# Designing a minibinder against ATP phosphoribosyltransferase

A loop proline, flanked by a histidine and a tyrosine, marks this site on ATP phosphoribosyltransferase from Agaricomycetes. Nothing here comes from an experiment: all structures and effects on binding are computed.

Target sequence: MSLSRFKLVFFSPHNSTRSILDHLFKKFPQELGKIGQYEQCAFITRGTGQFKPVLGANPTIGSVGELEHVEEDRVELVIDDKGNNEEVKNAIQELKNVHPYEEVAYDVYRLENF

Starting binder, 74 residues: GFVFDENASDEELLAQAERTVPELERLYRAAKAAGDPAYELLFEAFVFLRKIVRVPDPAKQRYRLEIHAEMFGQ

This is the structural model for those sequences.
Amino acid sequence: MSLSRFKLVFFSPHNSTRSILDHLFKKFPQELGKIGQYEQCAFITRGTGQFKPVLGANPTIGSVGELEHVEEDRVELVIDDKGNNEEVKNAIQELKNVHPYEEVAYDVYRLENF
Amino acid sequence: GFVFDENASDEELLAQAERTVPELERLYRAAKAAGDPAYELLFEAFVFLRKIVRVPDPAKQRYRLEIHAEMFGQ
């Protein structure tokens, strides 16, 4: 059975980033953000996100037809998985539990093991 | 804002959350109109609480309300 590594990238409102990471690392101290003997590893980039709600949307912020801008953080961290995708799925579910937005922007990339 | 009382029932907490959502929305809109940078935090508190109210999950609702209070409580 082969171990897997994933890169999790998610976007959070700036003021929520520390609390989200603290929660995730407390719950998954061995699976998330561990690089060798360094724990709680993450990379955080501050930026401006944008979106435009369309007809049929139930917008979280803004109004249908209006382009909105929000200050947010792009956060990336590594997930160690035993090869059955359980750890990555659990991490995503908990991100959704702690994240303030109803629709959470995130991406998951499977990493090569060179 | 929303206050997590560990002795309150799930129904009492949800009722408080439902009342607090429009209060946070009003504060967010006022701060944004005034150009007050506090609007970012108010928006986050508003949308998080509204998420909890809109999509109730009996198994996780109390847990999510506790998280909200930790992140945005005063």

Each candidate is made from, and compared with, the best design so far, called the reference. Substitutions are always in the binder.

1. What does K32F+F46L, in helices 1 and 2, do for a starting design with no reliable placement on the target? Predicted binding is reduced. The placement stays uncertain, so contacts cannot say why.

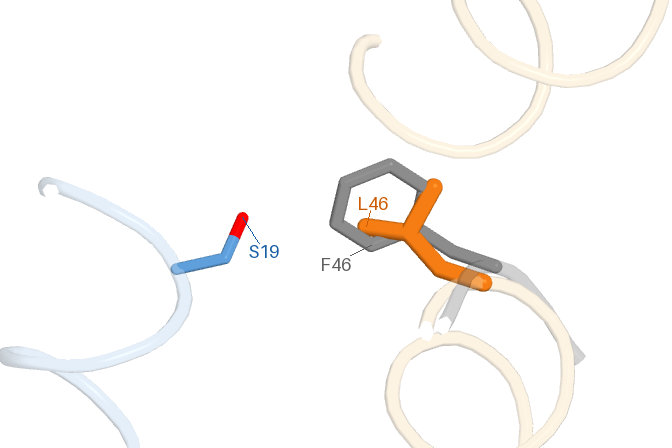
F46L near target S19, with the old binder laid onto the new pose, the old side chain gray, the new one orange and the target blue. Here and below, any dashes link polar atoms that lie close in one sampled model; only those that persist from model to model count as bonds in the text.

2. How does L41N+F48V+R50L+K60N, spanning helices 2 and 3, fare? It underperforms in silico. There is still no dependable interface to interpret.

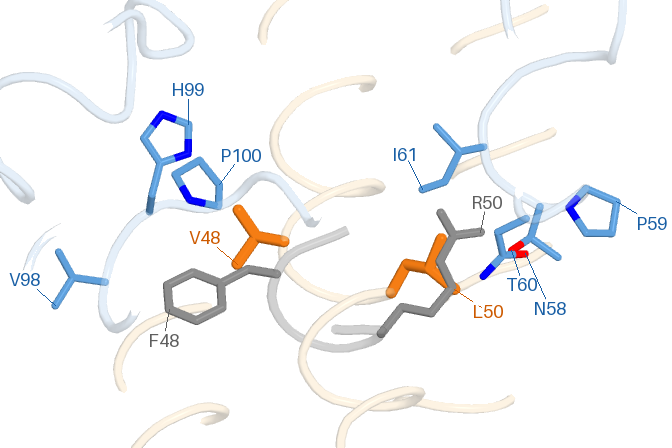
F48V+R50L with target N58 to I61 and V98 to P100.

3. Does R54K, exchanging one positive side chain for another in helix 2, matter? It is predicted to be harmless, but is not kept. The lysine makes no lasting contact with the target, which may be why.

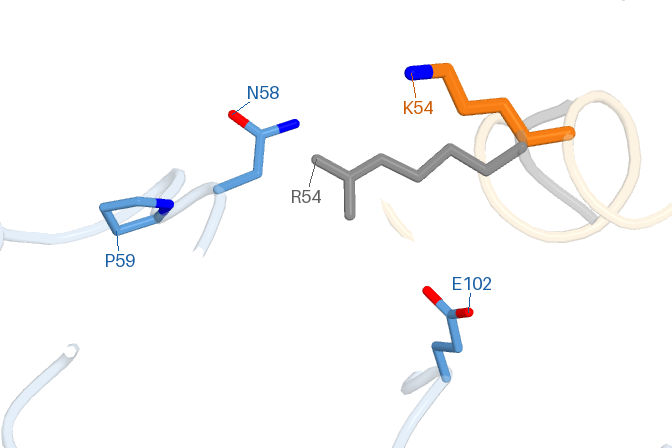
R54K with target N58, P59 and E102.

4. What about K32H+F43L+R54L+Y63D, spread across three helices? This candidate is expected to reduce affinity. Without a settled pose, the cause is unclear.

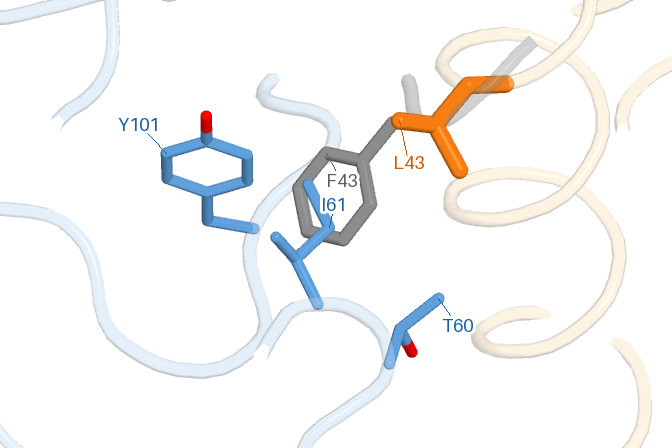
F43L with target T60, I61 and Y101.

5. What follows from F43L+R50H, both in helix 2? Predicted binding is essentially unchanged. The pose remains unresolved, and the starting design is still the reference.

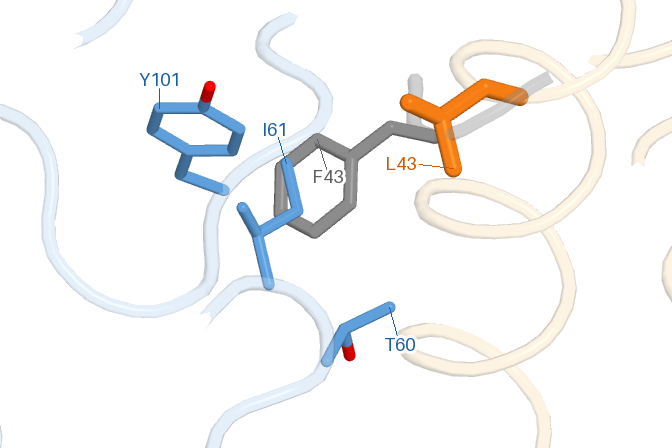
F43L beside target T60, I61 and Y101.

6. What happens with V47M+R64M, which puts methionines in helices 2 and 3? The pair is predicted to boost binding greatly and becomes the reference. The binder now has a defined pose, with M64 against target N97 and M47 grazing target T60 and P100. Flexible, nonpolar side chains may help the helices settle, though neither substitution is tested alone.

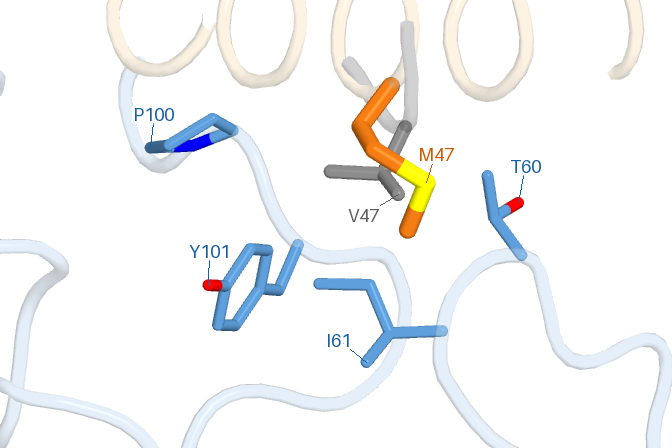
V47M with target T60, I61, P100 and Y101.

7. In helix 3, I67 rests against target H23 and V98; what does I67H do? It is predicted to be harmful. Histidine keeps both neighbors, while binder F46 loses its packing on target T60. A polar ring probably suits the spot beside the target's valine less well than isoleucine does.

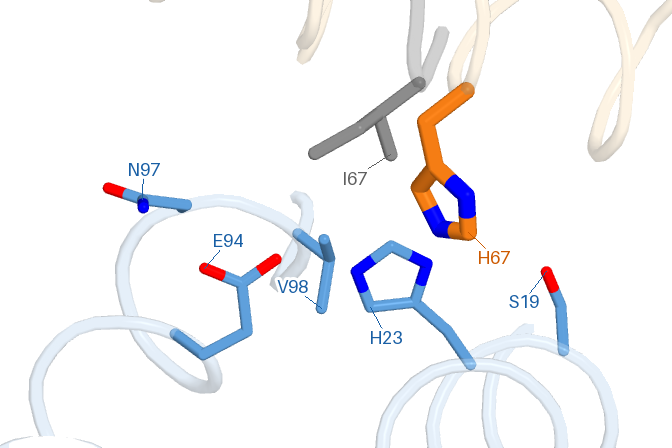
I67H with target H23, E94, N97 and V98.

8. How does E44D+F46Y+M64R+M71R fare, when E44 touches target P13 and hydrogen-bonds to target S16, and the others meet target T60, N97 and S19, respectively? Predicted binding is sharply reduced. Y46 keeps its partner, and the arginines add hydrogen bonds to target N97 and the V98 backbone, but D44 loses the bond to target S16. Aspartate's shorter reach may contribute, as may giving up M64.

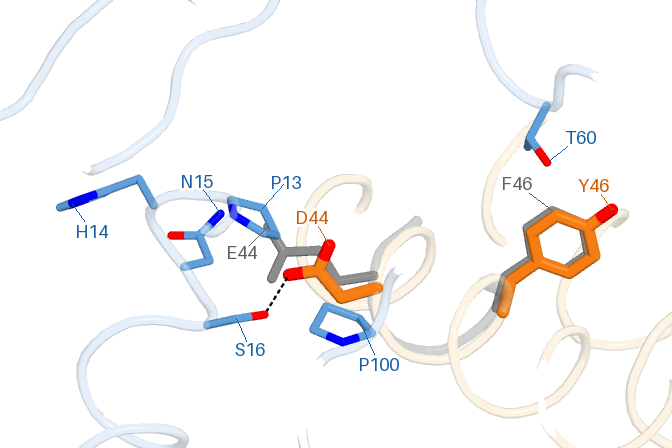
E44D+F46Y with target P13, S16 and T60.

9. F48 in helix 2 lies against target V98, H99 and P100; what comes of F48H? It is expected to enhance affinity and is carried forward. Histidine stays on target P100 and hydrogen-bonds to the target's N97 backbone, plausibly benefiting from a ring that can do both. Elsewhere, binder M71 gains contact with target V98, while binder F46 loosens from target T60.

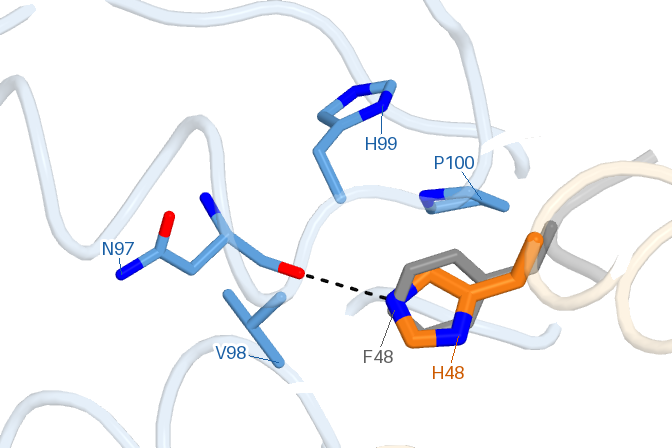
F48H with target N97, V98, H99 and P100.

10. With M71 now touching target S19 and V98, what does M71R do alone? Predicted binding is about the same, so the reference stands. Arginine hydrogen-bonds to target S16, S19 and the V98 backbone, but the cost of drawing its charge out of water may cancel the gain.

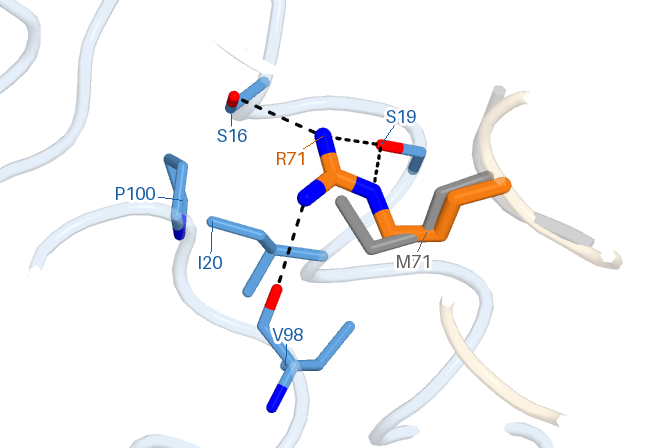
M71R with target S16, S19 and V98.

11. What of E44N+M71W, where E44 engages target P13 and S16, and M71 meets target S19 and V98? This candidate underperforms in silico. Tryptophan spreads farther, onto target I20 and H23, while asparagine reaches target P100 and hydrogen-bonds to target N15 instead of S16. Losing the glutamate's bond may outweigh the extra packing, or tryptophan may fit poorly.

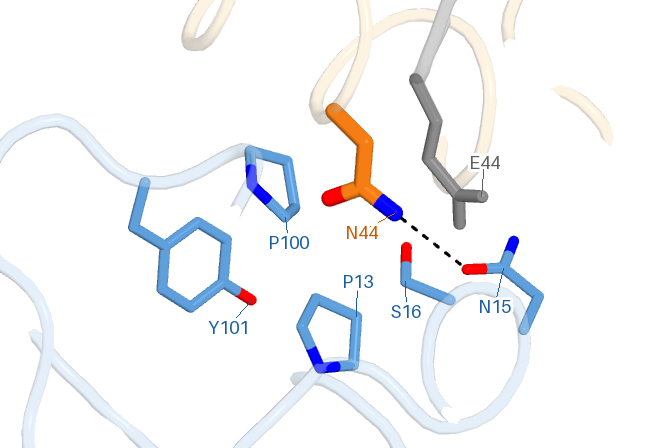
E44N with target P13, N15, S16 and P100.

12. Binder F46 only brushes target T60, and binder K60 skims target Q93 and N97; does F46Y+K60F matter? It is expected to reduce affinity substantially. F60 settles on target N97, but Y46 has no stable partner. Binder R50 loses its hydrogen bond to target T60, and binder K51 its packing on target Y101 and E102, suggesting that helix 2 sits less well.

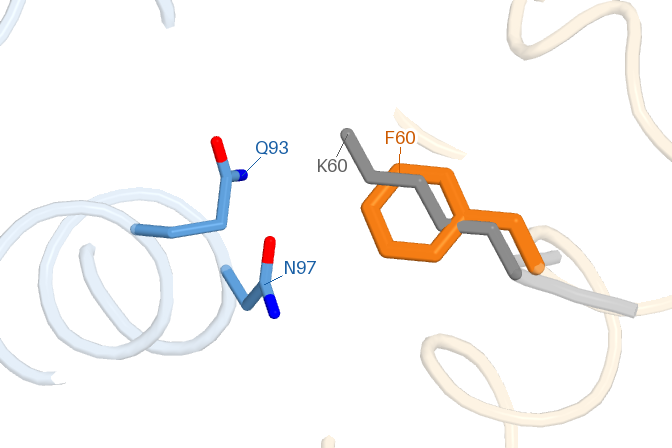
K60F with target Q93 and N97.

13. What does H48F+K60L+M71R+F72Y do, given that H48 engages target N97 and P100, K60 skims target Q93 and N97, M71 meets target S19 and V98, and F72 has no regular partner? It outperforms the reference in silico and replaces it. The pose shifts: F48 covers target V98 to P100, with a backbone-to-backbone hydrogen bond to that proline, and L60 leans on target N97. R71 hydrogen-bonds to target S19 and the V98 backbone, and Y72 to target S16. Binder L41 gains packing on target N15, while binder E40 and Y63 lose bonds to target N15 and K27, respectively. Since histidine earlier beats phenylalanine at 48 and M71R alone is neutral, the gain may come from L60, Y72 or the combination.

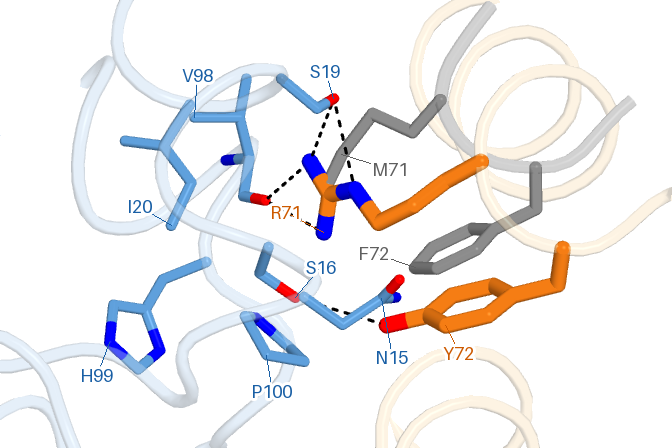
M71R+F72Y with target S16, S19 and V98.

14. How does L41H+E44D+Y63R+I67L fare, replacing the partners of target N15, of P13 and S16, of E94, and of H23 and V98, in that order? It is predicted to diminish binding severely. H41 scarcely reaches target N15, D44 loses target S16, R63 disengages, and L67 leaves target H23. Binder K51 also slips off target Y101 and E102. These losses probably add up, but their shares are unknown.

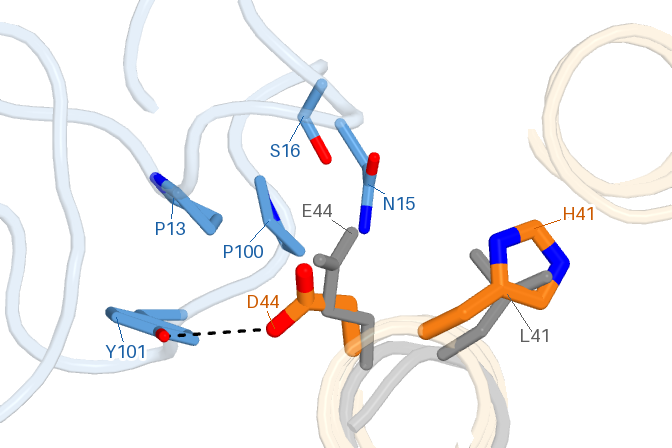
L41H+E44D with target P13, N15 and S16.

15. F43 in helix 2 nestles against target T60, I61 and Y101, and I67 against target H23 and V98; what follows from F43Y+I67E? Predicted binding is greatly reduced, and the binder no longer has a reliable pose. A charge beside the target's valine is a plausible cause, consistent with I67H, though the tyrosine may contribute.

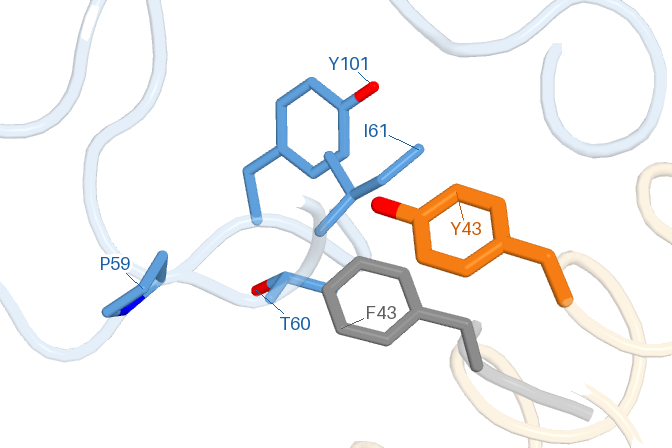
F43Y with target T60, I61 and Y101.

16. What does L41E do where leucine lies against target N15? It is predicted to be very harmful. Glutamate hardly touches that residue. Leucine's nonpolar surface seems useful even against a polar partner, although this contact alone may not explain so large an effect.

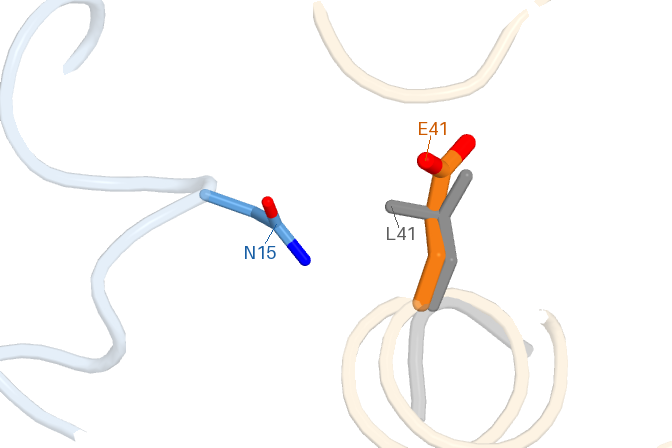
L41E with target N15.

17. R71 lies along target S16 and S19, hydrogen-bonding to the latter and to the target's V98 backbone; how does R71Q compare? It is expected to reduce affinity. Glutamine trades those contacts for a bond to the target's N15 backbone. It apparently fails to bridge target S19 and V98 as arginine and methionine can.

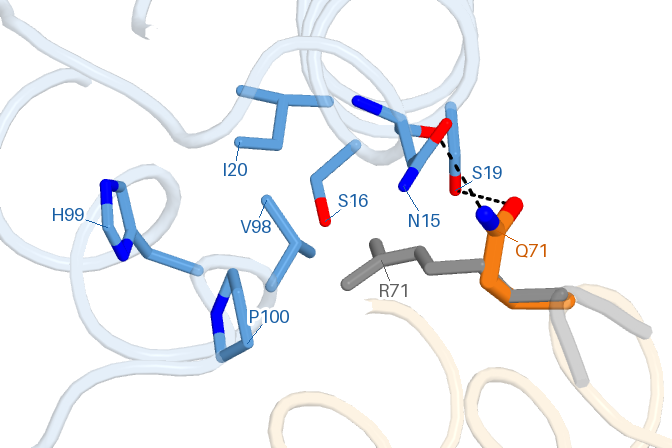
R71Q with target N15, S16, S19 and V98.

18. What about F43Y+E44G+E70D+R71S, where F43 meets target T60, I61 and Y101, E44 engages target P13 and S16, E70 hydrogen-bonds to target H23, and R71 spans target S16, S19 and V98? It underperforms badly in silico. Y43 and D70 keep their partners, but G44 is almost out of contact and S71 retains only the bond to target S19. Shortening the side chains at 44 and 71 is the likeliest cause.

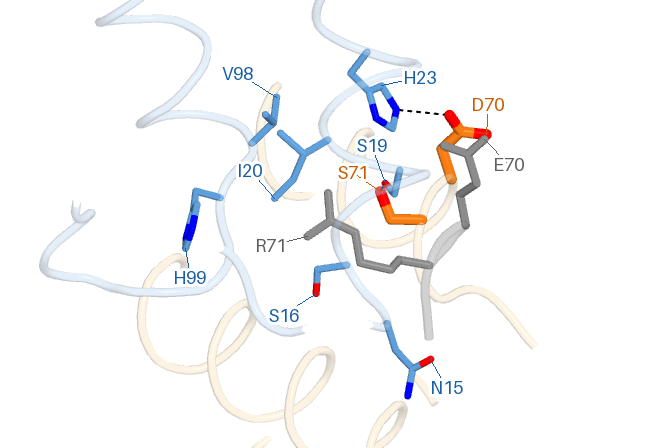
E70D+R71S with target S16, S19, H23 and V98.

The best design is candidate 13, which far outperforms the start in silico and has a confidently predicted interface. It carries V47M+K60L+R64M+M71R+F72Y, with position 48 back at phenylalanine.

Final sequence: GFVFDENASDEELLAQAERTVPELERLYRAAKAAGDPAYELLFEAFMFLRKIVRVPDPALQRYMLEIHAERYGQ

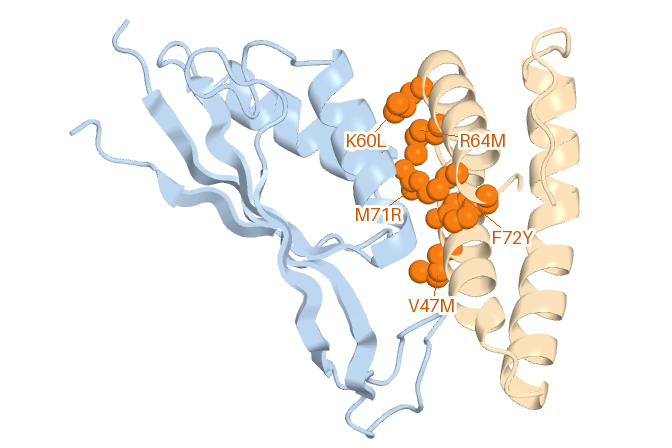
The final complex, with the target pale blue, the binder pale orange and side chains that differ from the start as orange spheres.

On binder helix 2, the predictions favor a ring at 48 against target P100, either histidine or phenylalanine, along with leucine at 41 against target N15 and a glutamate at 44 long enough to reach target S16. Binder F43 covers target T60, I61 and Y101, and binder K51 hydrogen-bonds to the target backbone at K96, H99 and Y101, though neither is tested alone.

On helix 3, they favor nonpolar isoleucine at 67 against target H23 and V98, and a long, flexible side chain at 71 bridging target S19 and V98. Aliphatic residues at 60 and 64 beside target N97, and tyrosine at 72 for target S16, have support only in combination. Binder Y63 and E70 complete the interface with hydrogen bonds to target E94 and H23.

The predictions argue against an acid at binder position 41, polar residues at 67 and shorter side chains at 71, and probably at 44. Extra hydrogen bonds or bulk do not by themselves ensure better predicted binding.